Student: The target is a DUF4440 domain-containing protein from Lactobacillaceae: MATKINEEERVASVVRQQVKGMIDGDLNILYKVIAPEATFVHITGTTQSKNEWLKQIKMGRMHYFGSKEKLMQVVVNEDTAQVISRNELDARIYGFRNTWPLQSRTELKKNNNQWQITKSQASMY

The starting nanobody is: EVQVVESGGGLVQPGGSLRLSCAASGFTSSFSDLLIAWYRQAPGNQHERVAIIVTESDIAYRDSVKGRFTISRDNAKNTGYLQMNSLKSEDTAVYYCATAPKSSFFDPNAKPYWGQGTQVTVSS

Structure prediction before any mutation:
């Protein structure tokens, strides 16, 4: 009974840590919650590996200033999970400082009792 | 050099429709790689984002125009569009087209290319 609800809360926590780590530039938490094979698809259609994505943050090229969570829908199936999340992201992207309505479709896999992100695909809603 | 030119503004009655066009030229890459955004400004107000299209499936609208306005693009004609239906007096403003290339996504010093604006007036 509590196992599935507990796992959904753990998965949601990982996605929230990724968002906060991205805004704060916290590479330590991002390395922990992102799987080595992970890919990130931006609204440009560009795909980045884990290392390419983290490099943008390390170099200060992601100008993210805050977010407001609007949706967090989690589905867990044994050792995999899928999340649809929506955030109003305060960011400078394309040279526009705006609140961007971003949806992320996030895939996660549980390994050694740790949930890690394996794919994140951004779109606008 | 990059040029952005809006057209299609005018005077319309409430409930009417207008279609704005944004012609863009002078880019070194494909038009399909451009973000296209529509902003508007009424007298005494700040610029506000109306709609933005990155890809044909990545579109965002201001809440007050959702369901009434449609942003689109014709990459073969190097032109973006804003179809404005069910117009209201509060839609009265100068409408500006802005573009930005894909390469500017992570560029902290990037600035969009803006047109000069086209007036939309909805009079009751």
């Amino acid at each position: 009974m509590a196992t599935k609800i507990n796992e959904e809360e753990r998965v949601a926590s990982v996605v929230r840590q990724q968002v906060k780590g991205m805004i704060d530039g916290d590479l330590n938490i991002l390395y922990k919650v992102i799987a080595p094979e992970a890919t990130f698809v931006h609204i440009t259609g560009t795909t980045q590996s884990k290392n390419e994505w983290l490099k943008q943050i390390k170099m200060g090229r992601m100008h993210y200033f805050g977010s407001k969570e609007k949706l967090m829908q989690v589905v867990v199936n044994e050792d995999t999970a899928q999340v649809i999340s929506r955030n109003e992201l305060d960011a400078r992207i394309y040279g526009f400082r705006n609140t961007w309505p971003l949806q992320s479709r996030t895939e996660l896999k549980k390994n050694n009792n740790q949930w890690q992100i394996t794919k994140s695909q951004a779109s606008m809603y | 050099e990059v040029q952005v030119v809006e057209s299609g503004g005018g005077l319309v009655q409430p409930g009417g429709s207008l279609r704005l066009s944004c012609a863009a030229s002078g880019f070194t890459s494909s038009f399909s790689d451009l973000l296209i955004a529509w902003y508007r400004q009424a007298p005494g107000n700040q610029h506000e984002r109306v709609a933005i299209i990155v890809t044909e499936s990545d579109i965002a609208y201001r809440d007050s125009v959702k369901g009434r306005f449609t942003i689109s693009r014709d990459n073969a004609k190097n032109t973006g569009y804003l179809q404005m239906n069910s117009l209201k007096s509060e839609d009265t403003a100068v409408y500006y087209c802005a573009t930005a290339p894909k390469s500017s996504f992570f560029d902290p010093n990037a600035k969009p290319y803006w047109g000069q604006g086209t007036q939309v007036t909805v009079s009751s």

Tutor: All structures and outcomes here are computed predictions, not binding measurements.

Student: Numbering each chain sequentially, what does D58N in the binder's CDR2 do?

Tutor: D58 touches target S123 and hydrogen-bonds to the M124 backbone. The replacement improves predicted binding and becomes the incumbent. N58 keeps both contacts and also bonds to target I43's backbone, probably because its amide can donate a hydrogen bond, unlike aspartate.

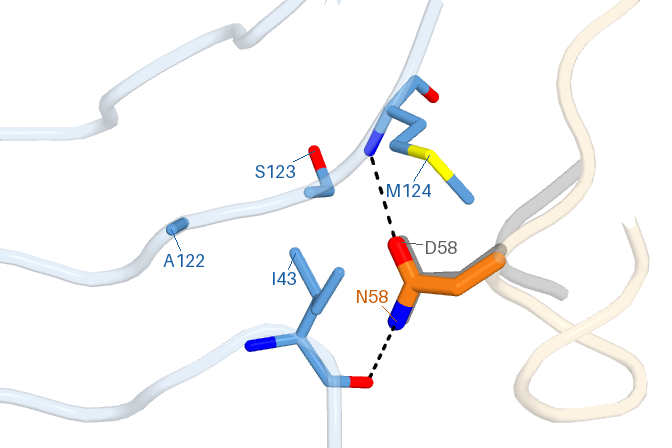
D58N (old side chain gray, new orange) beside target I43, S123 and M124 (blue). In every panel, a dashed line is a polar contact in that particular model; only those that persist from model to model count as bonds in the text.

Student: What about L35F/A110G?

Tutor: L35 in CDR1 rests against target Y94 and F96; A110 in CDR3 grazes Y94 and G95. Predicted affinity is much lower. Both positions retain only Y94. The rigid ring may fit poorly, or glycine may loosen the loop.

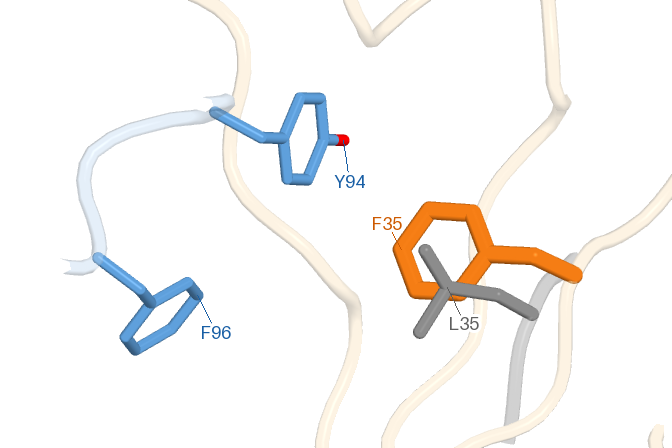
L35F beside target Y94 and F96.

Student: And F105L/P112F in CDR3?

Tutor: F105 contacts target I43, I93 and Y94, while P112 lies against G95 and F96. Predicted binding is essentially unchanged, so the incumbent stays. L105 trades I93 for target H42 and T44 and bonds to Y94 through its backbone; F112 shifts to Y94. Gains may offset losses.

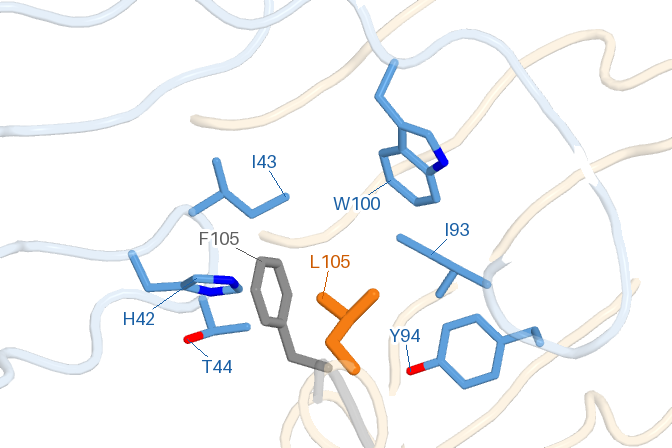
F105L among target H42, I43, T44, I93 and Y94.

Student: How does I52T fare?

Tutor: I52 in CDR2 meets target W100 and M124. Predicted affinity is about the same, and isoleucine stays. The smaller threonine reaches only M124, but binder L35 picks up W100, perhaps compensating.

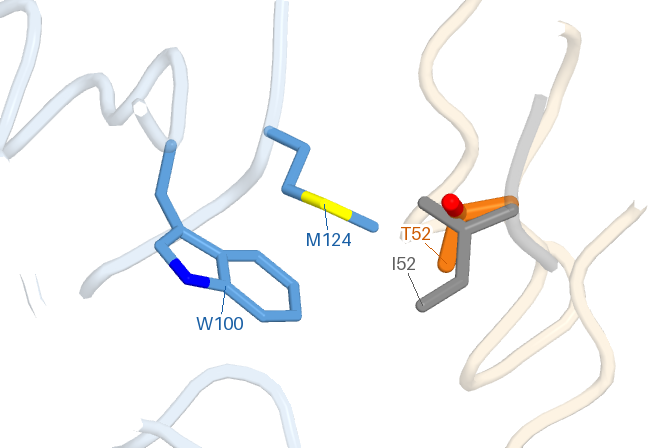
I52T beside target W100 and M124.

Student: What happens with N58F/I59R?

Tutor: N58 bonds to the backbone of target I43 and M124, while I59 only brushes M124. Predicted binding is sharply reduced. The mutant cannot be placed reliably on the target, so lost hydrogen bonds are only a plausible explanation.

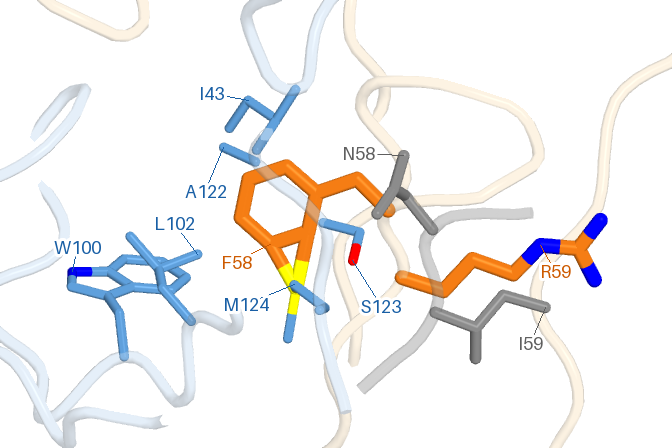
N58F/I59R near target I43, S123 and M124.

Student: And N58Y alone?

Tutor: It replaces the same backbone-binding amide, and predicted affinity is again far lower. No trustworthy pose emerges, but this single replacement suggests that the site suits a compact polar group better than an aromatic ring.

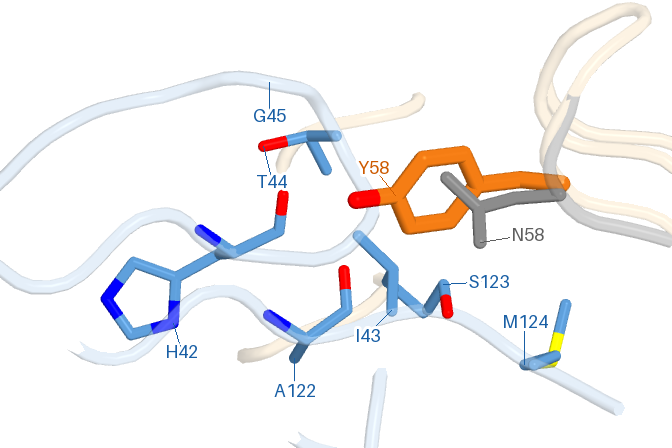
N58Y overlaid on the earlier design's pose, near target I43, S123 and M124.

Student: What about L35A/F106Y?

Tutor: L35 touches target Y94 and F96; F106 in CDR3 touches H42, Q56 and M62. The pair is predicted to boost binding and joins N58 in the incumbent. A35 keeps Y94, Y106 adds target R61, and binder A37 and I52 now reach F96. A smaller residue 35 may let its neighbours settle closer, though neither replacement is tested alone.

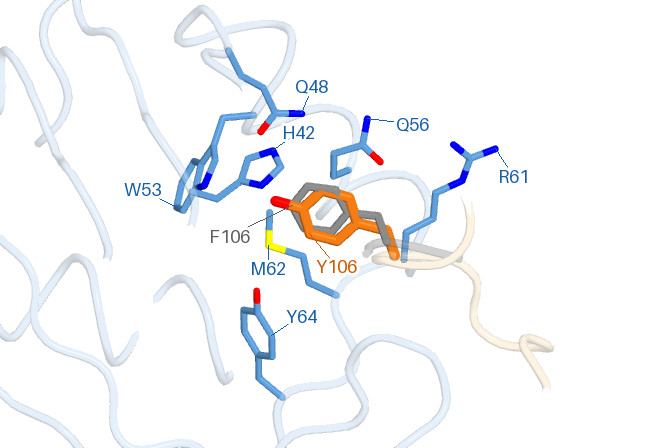
F106Y among target H42, Q56, R61 and M62.

Student: What does N109D do?

Tutor: N109 in CDR3 has no persistent contact with the target. Predicted binding is effectively unchanged, and the replacement is not kept. Aspartate finds no partner either, which probably explains why its charge matters little.

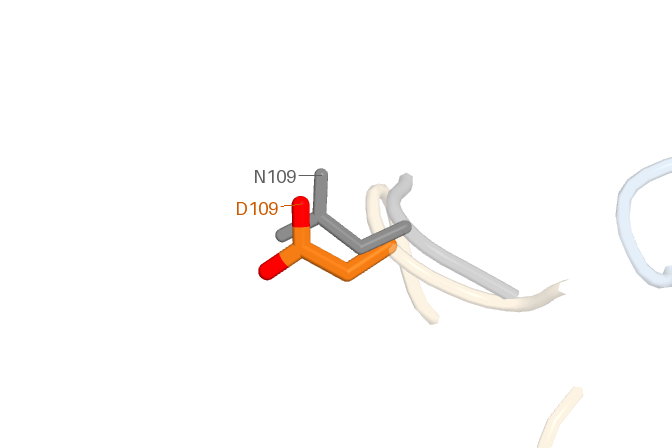
N109D, with no target residue near enough to draw.

Student: And A35W/I59W?

Tutor: A35 contacts target Y94, and I59 skims M124 and Y125. This mutant has much lower predicted affinity. W35 still meets Y94 and W59 grazes M124, but binder A37 and I52 lose target F96, and binder V54 loses Y94. The added bulk may hold the surfaces apart.

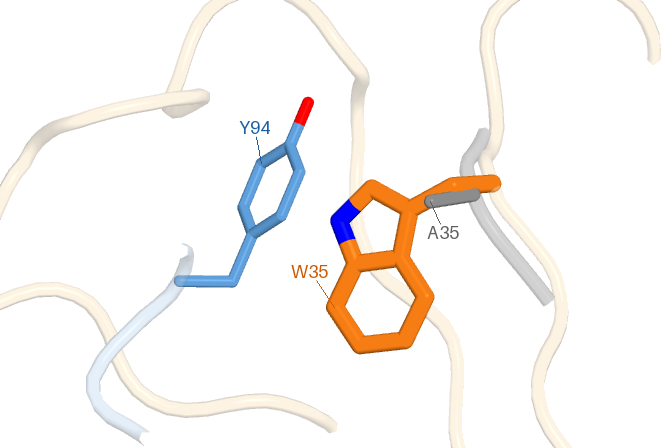
A35W beside target Y94.

Student: How about A37R/I52P?

Tutor: Both original residues touch target F96, and I52 also meets W100 and M124. Predicted binding is greatly reduced, with no dependable pose to inspect. Arginine might bury a charge against the aromatic patch, and proline might distort the binder's backbone.

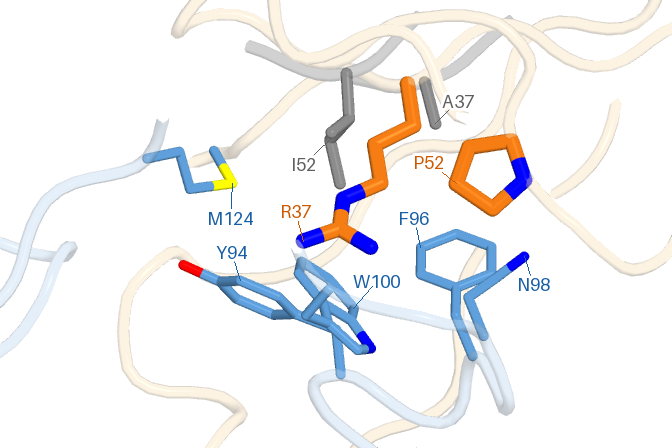
A37R/I52P overlaid on the earlier design's pose, near target F96, W100 and M124.

Student: What comes of A37M/P101Y?

Tutor: A37 sits against target F96, while P101 in CDR3 just brushes Y94. The pair is predicted to diminish binding. M37 reaches both rings and Y101 remains marginal, but binder Y39 loses its hydrogen bond to target N98, and binder I52 loses F96. Crowding or an altered loop could be responsible.

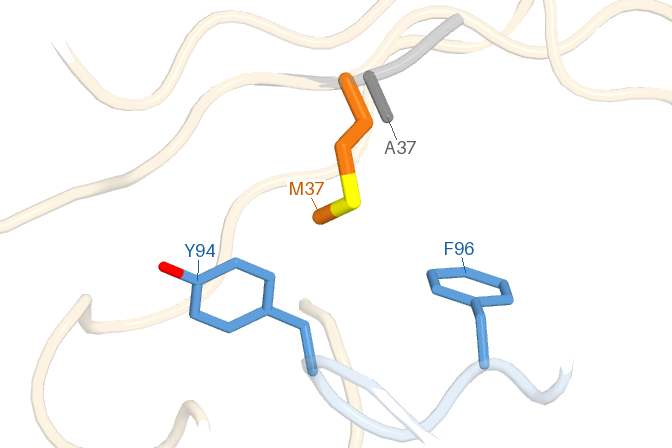
A37M beside target Y94 and F96.

Student: And A100V/S104L in CDR3?

Tutor: A100 rests on target Y94, which S104 only grazes. Predicted affinity is lower. The new residues make similar contacts, yet binder A37 and I52 lose target F96, and binder V54 loses Y94. Larger side chains seem to displace their neighbours' packing.

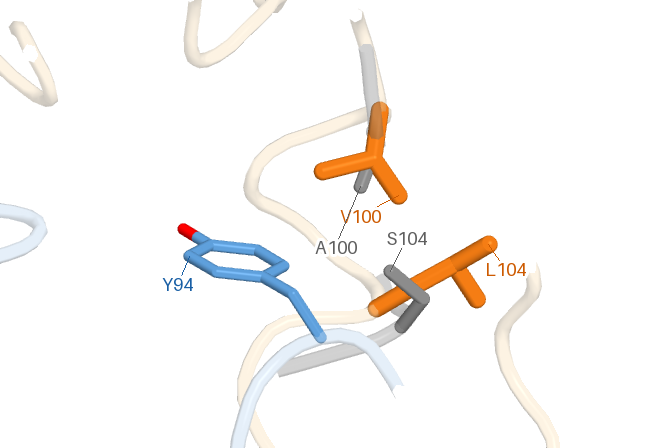
A100V/S104L beside target Y94.

Student: What about V54L/A110V?

Tutor: V54 in CDR2 nestles among target I43, T44, Y94 and M124; A110 lightly touches Y94 and G95. Predicted binding is strongly reduced. L54 keeps only I43 and M124, V110 skims Y94, and binder Y39 loses its bond to target N98. Leucine may be too long here, although V110 could contribute.

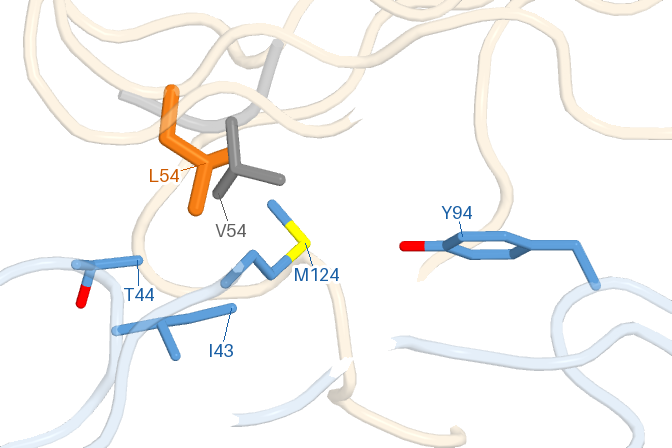
V54L among target I43, T44, Y94 and M124.

Student: How does Y106F/P108G fare?

Tutor: Y106 contacts target H42, Q56, R61 and M62, and P108 leans on H63. Predicted affinity is higher, making this mutant the incumbent. The restored F106 exchanges R61 for target Q48, while G108 forms a hydrogen bond with R61, backbone to backbone. Glycine's flexibility and backbone NH, which proline lacks, may allow this, but the two replacements' contributions cannot be separated.

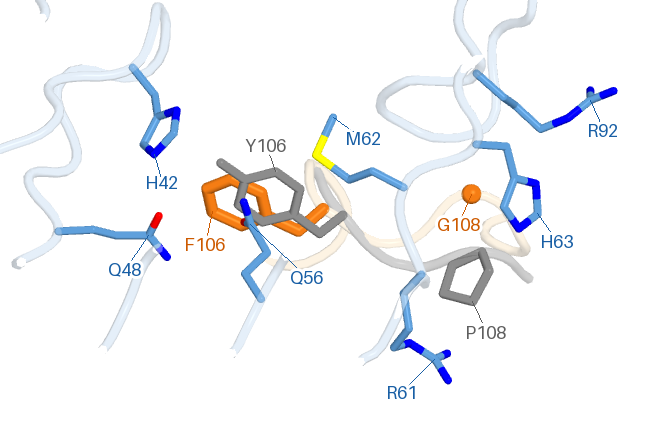
Y106F/P108G near target H42, Q48, Q56, R61, M62 and H63.

Student: What does P101N do?

Tutor: P101 makes only glancing contact with target Y94. The replacement is predicted to diminish binding greatly. N101 still grazes Y94, but binder F105 loses its backbone bond to that residue, and binder A37 and I52 lose target F96. Proline probably acts indirectly, holding CDR3 in shape.

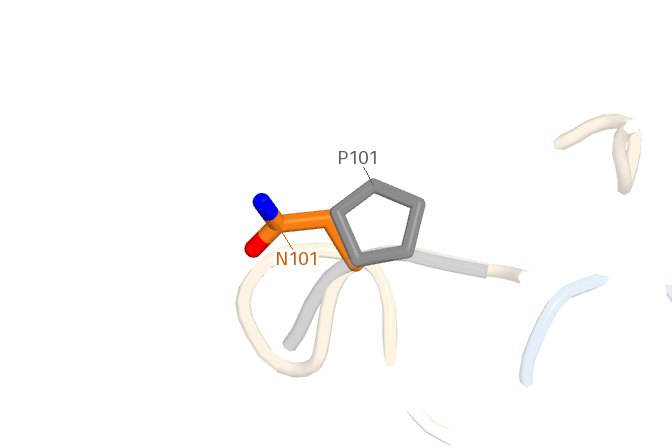
P101N, with no target residue near enough to draw.

Student: And G108R/P112T?

Tutor: G108 bonds to target R61's backbone, and P112 covers G95 and F96. Predicted affinity is far lower. R108 bonds instead to target H63 and the G60 backbone; T112 keeps F96 and bonds to target Y94's backbone. These new bonds do not explain the drop, which may reflect a less favorable loop shape.

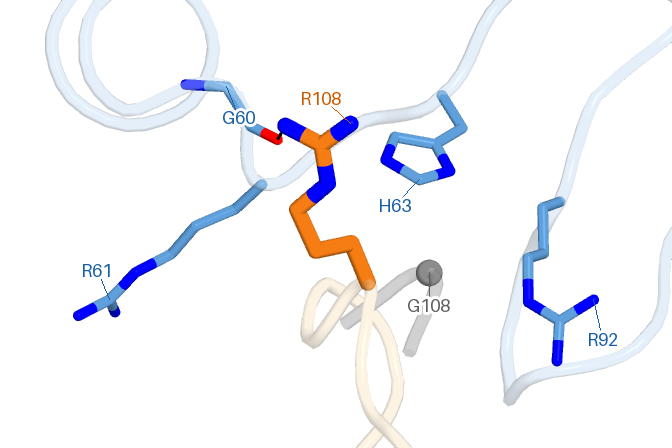
G108R near target G60, R61 and H63.

Student: What about P101A/F106M?

Tutor: P101 brushes target Y94, while F106 lies among H42, Q48, Q56 and M62. Predicted binding is reduced. A101 still skims Y94, but M106 keeps only H42 and M62. Losing the broad ring, proline's rigidity or both may be the cause.

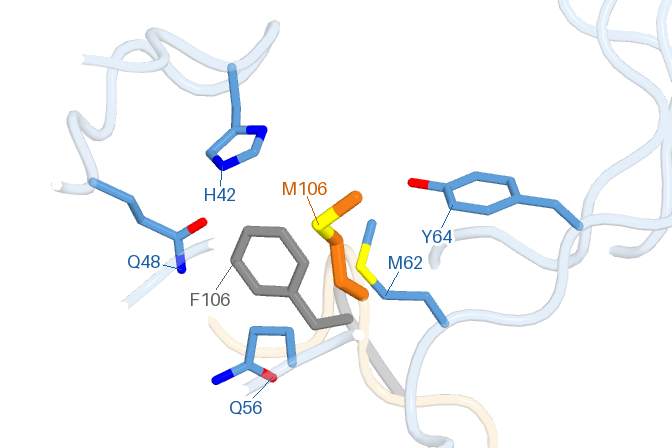
F106M among target H42, Q48, Q56 and M62.

Student: Which design is best overall?

Tutor: The incumbent carrying L35A/D58N/P108G, with position 106 back at phenylalanine. Its predicted binding is much improved over the start, and its interface is modelled with confidence: EVQVVESGGGLVQPGGSLRLSCAASGFTSSFSDLAIAWYRQAPGNQHERVAIIVTESNIAYRDSVKGRFTISRDNAKNTGYLQMNSLKSEDTAVYYCATAPKSSFFDGNAKPYWGQGTQVTVSS

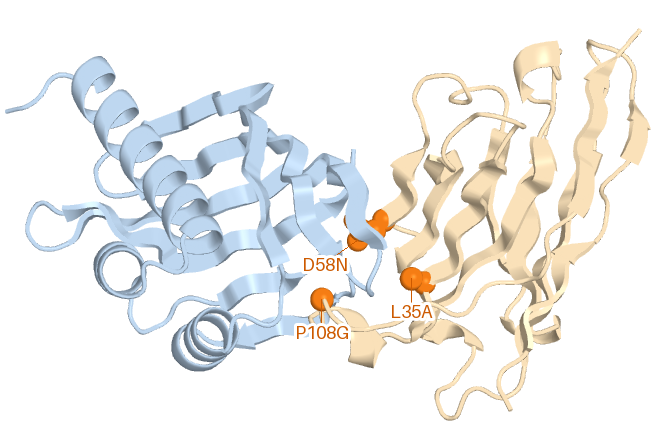
The final complex, with the target pale blue, the binder pale orange and side chains that differ from the start as orange spheres.

Student: So what does this target want from a binder?

Tutor: The predictions favor close hydrophobic packing around target Y94 and F96, from small binder residues A35, A37, A98 and A100 together with Y39, F105, P112 and W114. Binder I52 and V54 extend that surface to target M124, and an aromatic ring at 106 suits target H42, Q56 and M62.

They also favor hydrogen bonds to the target's backbone: binder N58 to I43 and M124, R49 to T99, F105 to Y94, and G108 to R61. Binder Y39 adds a bond to target N98, and binder D107 a salt bridge to R61. Threonine at 52 and aspartate at 109 appear tolerated.

For predicted affinity, keep the binder's P101 and avoid aromatics at 58. Extra bulk at 35, 37, 54 or 100 also looks unfavorable, though that evidence comes from paired replacements.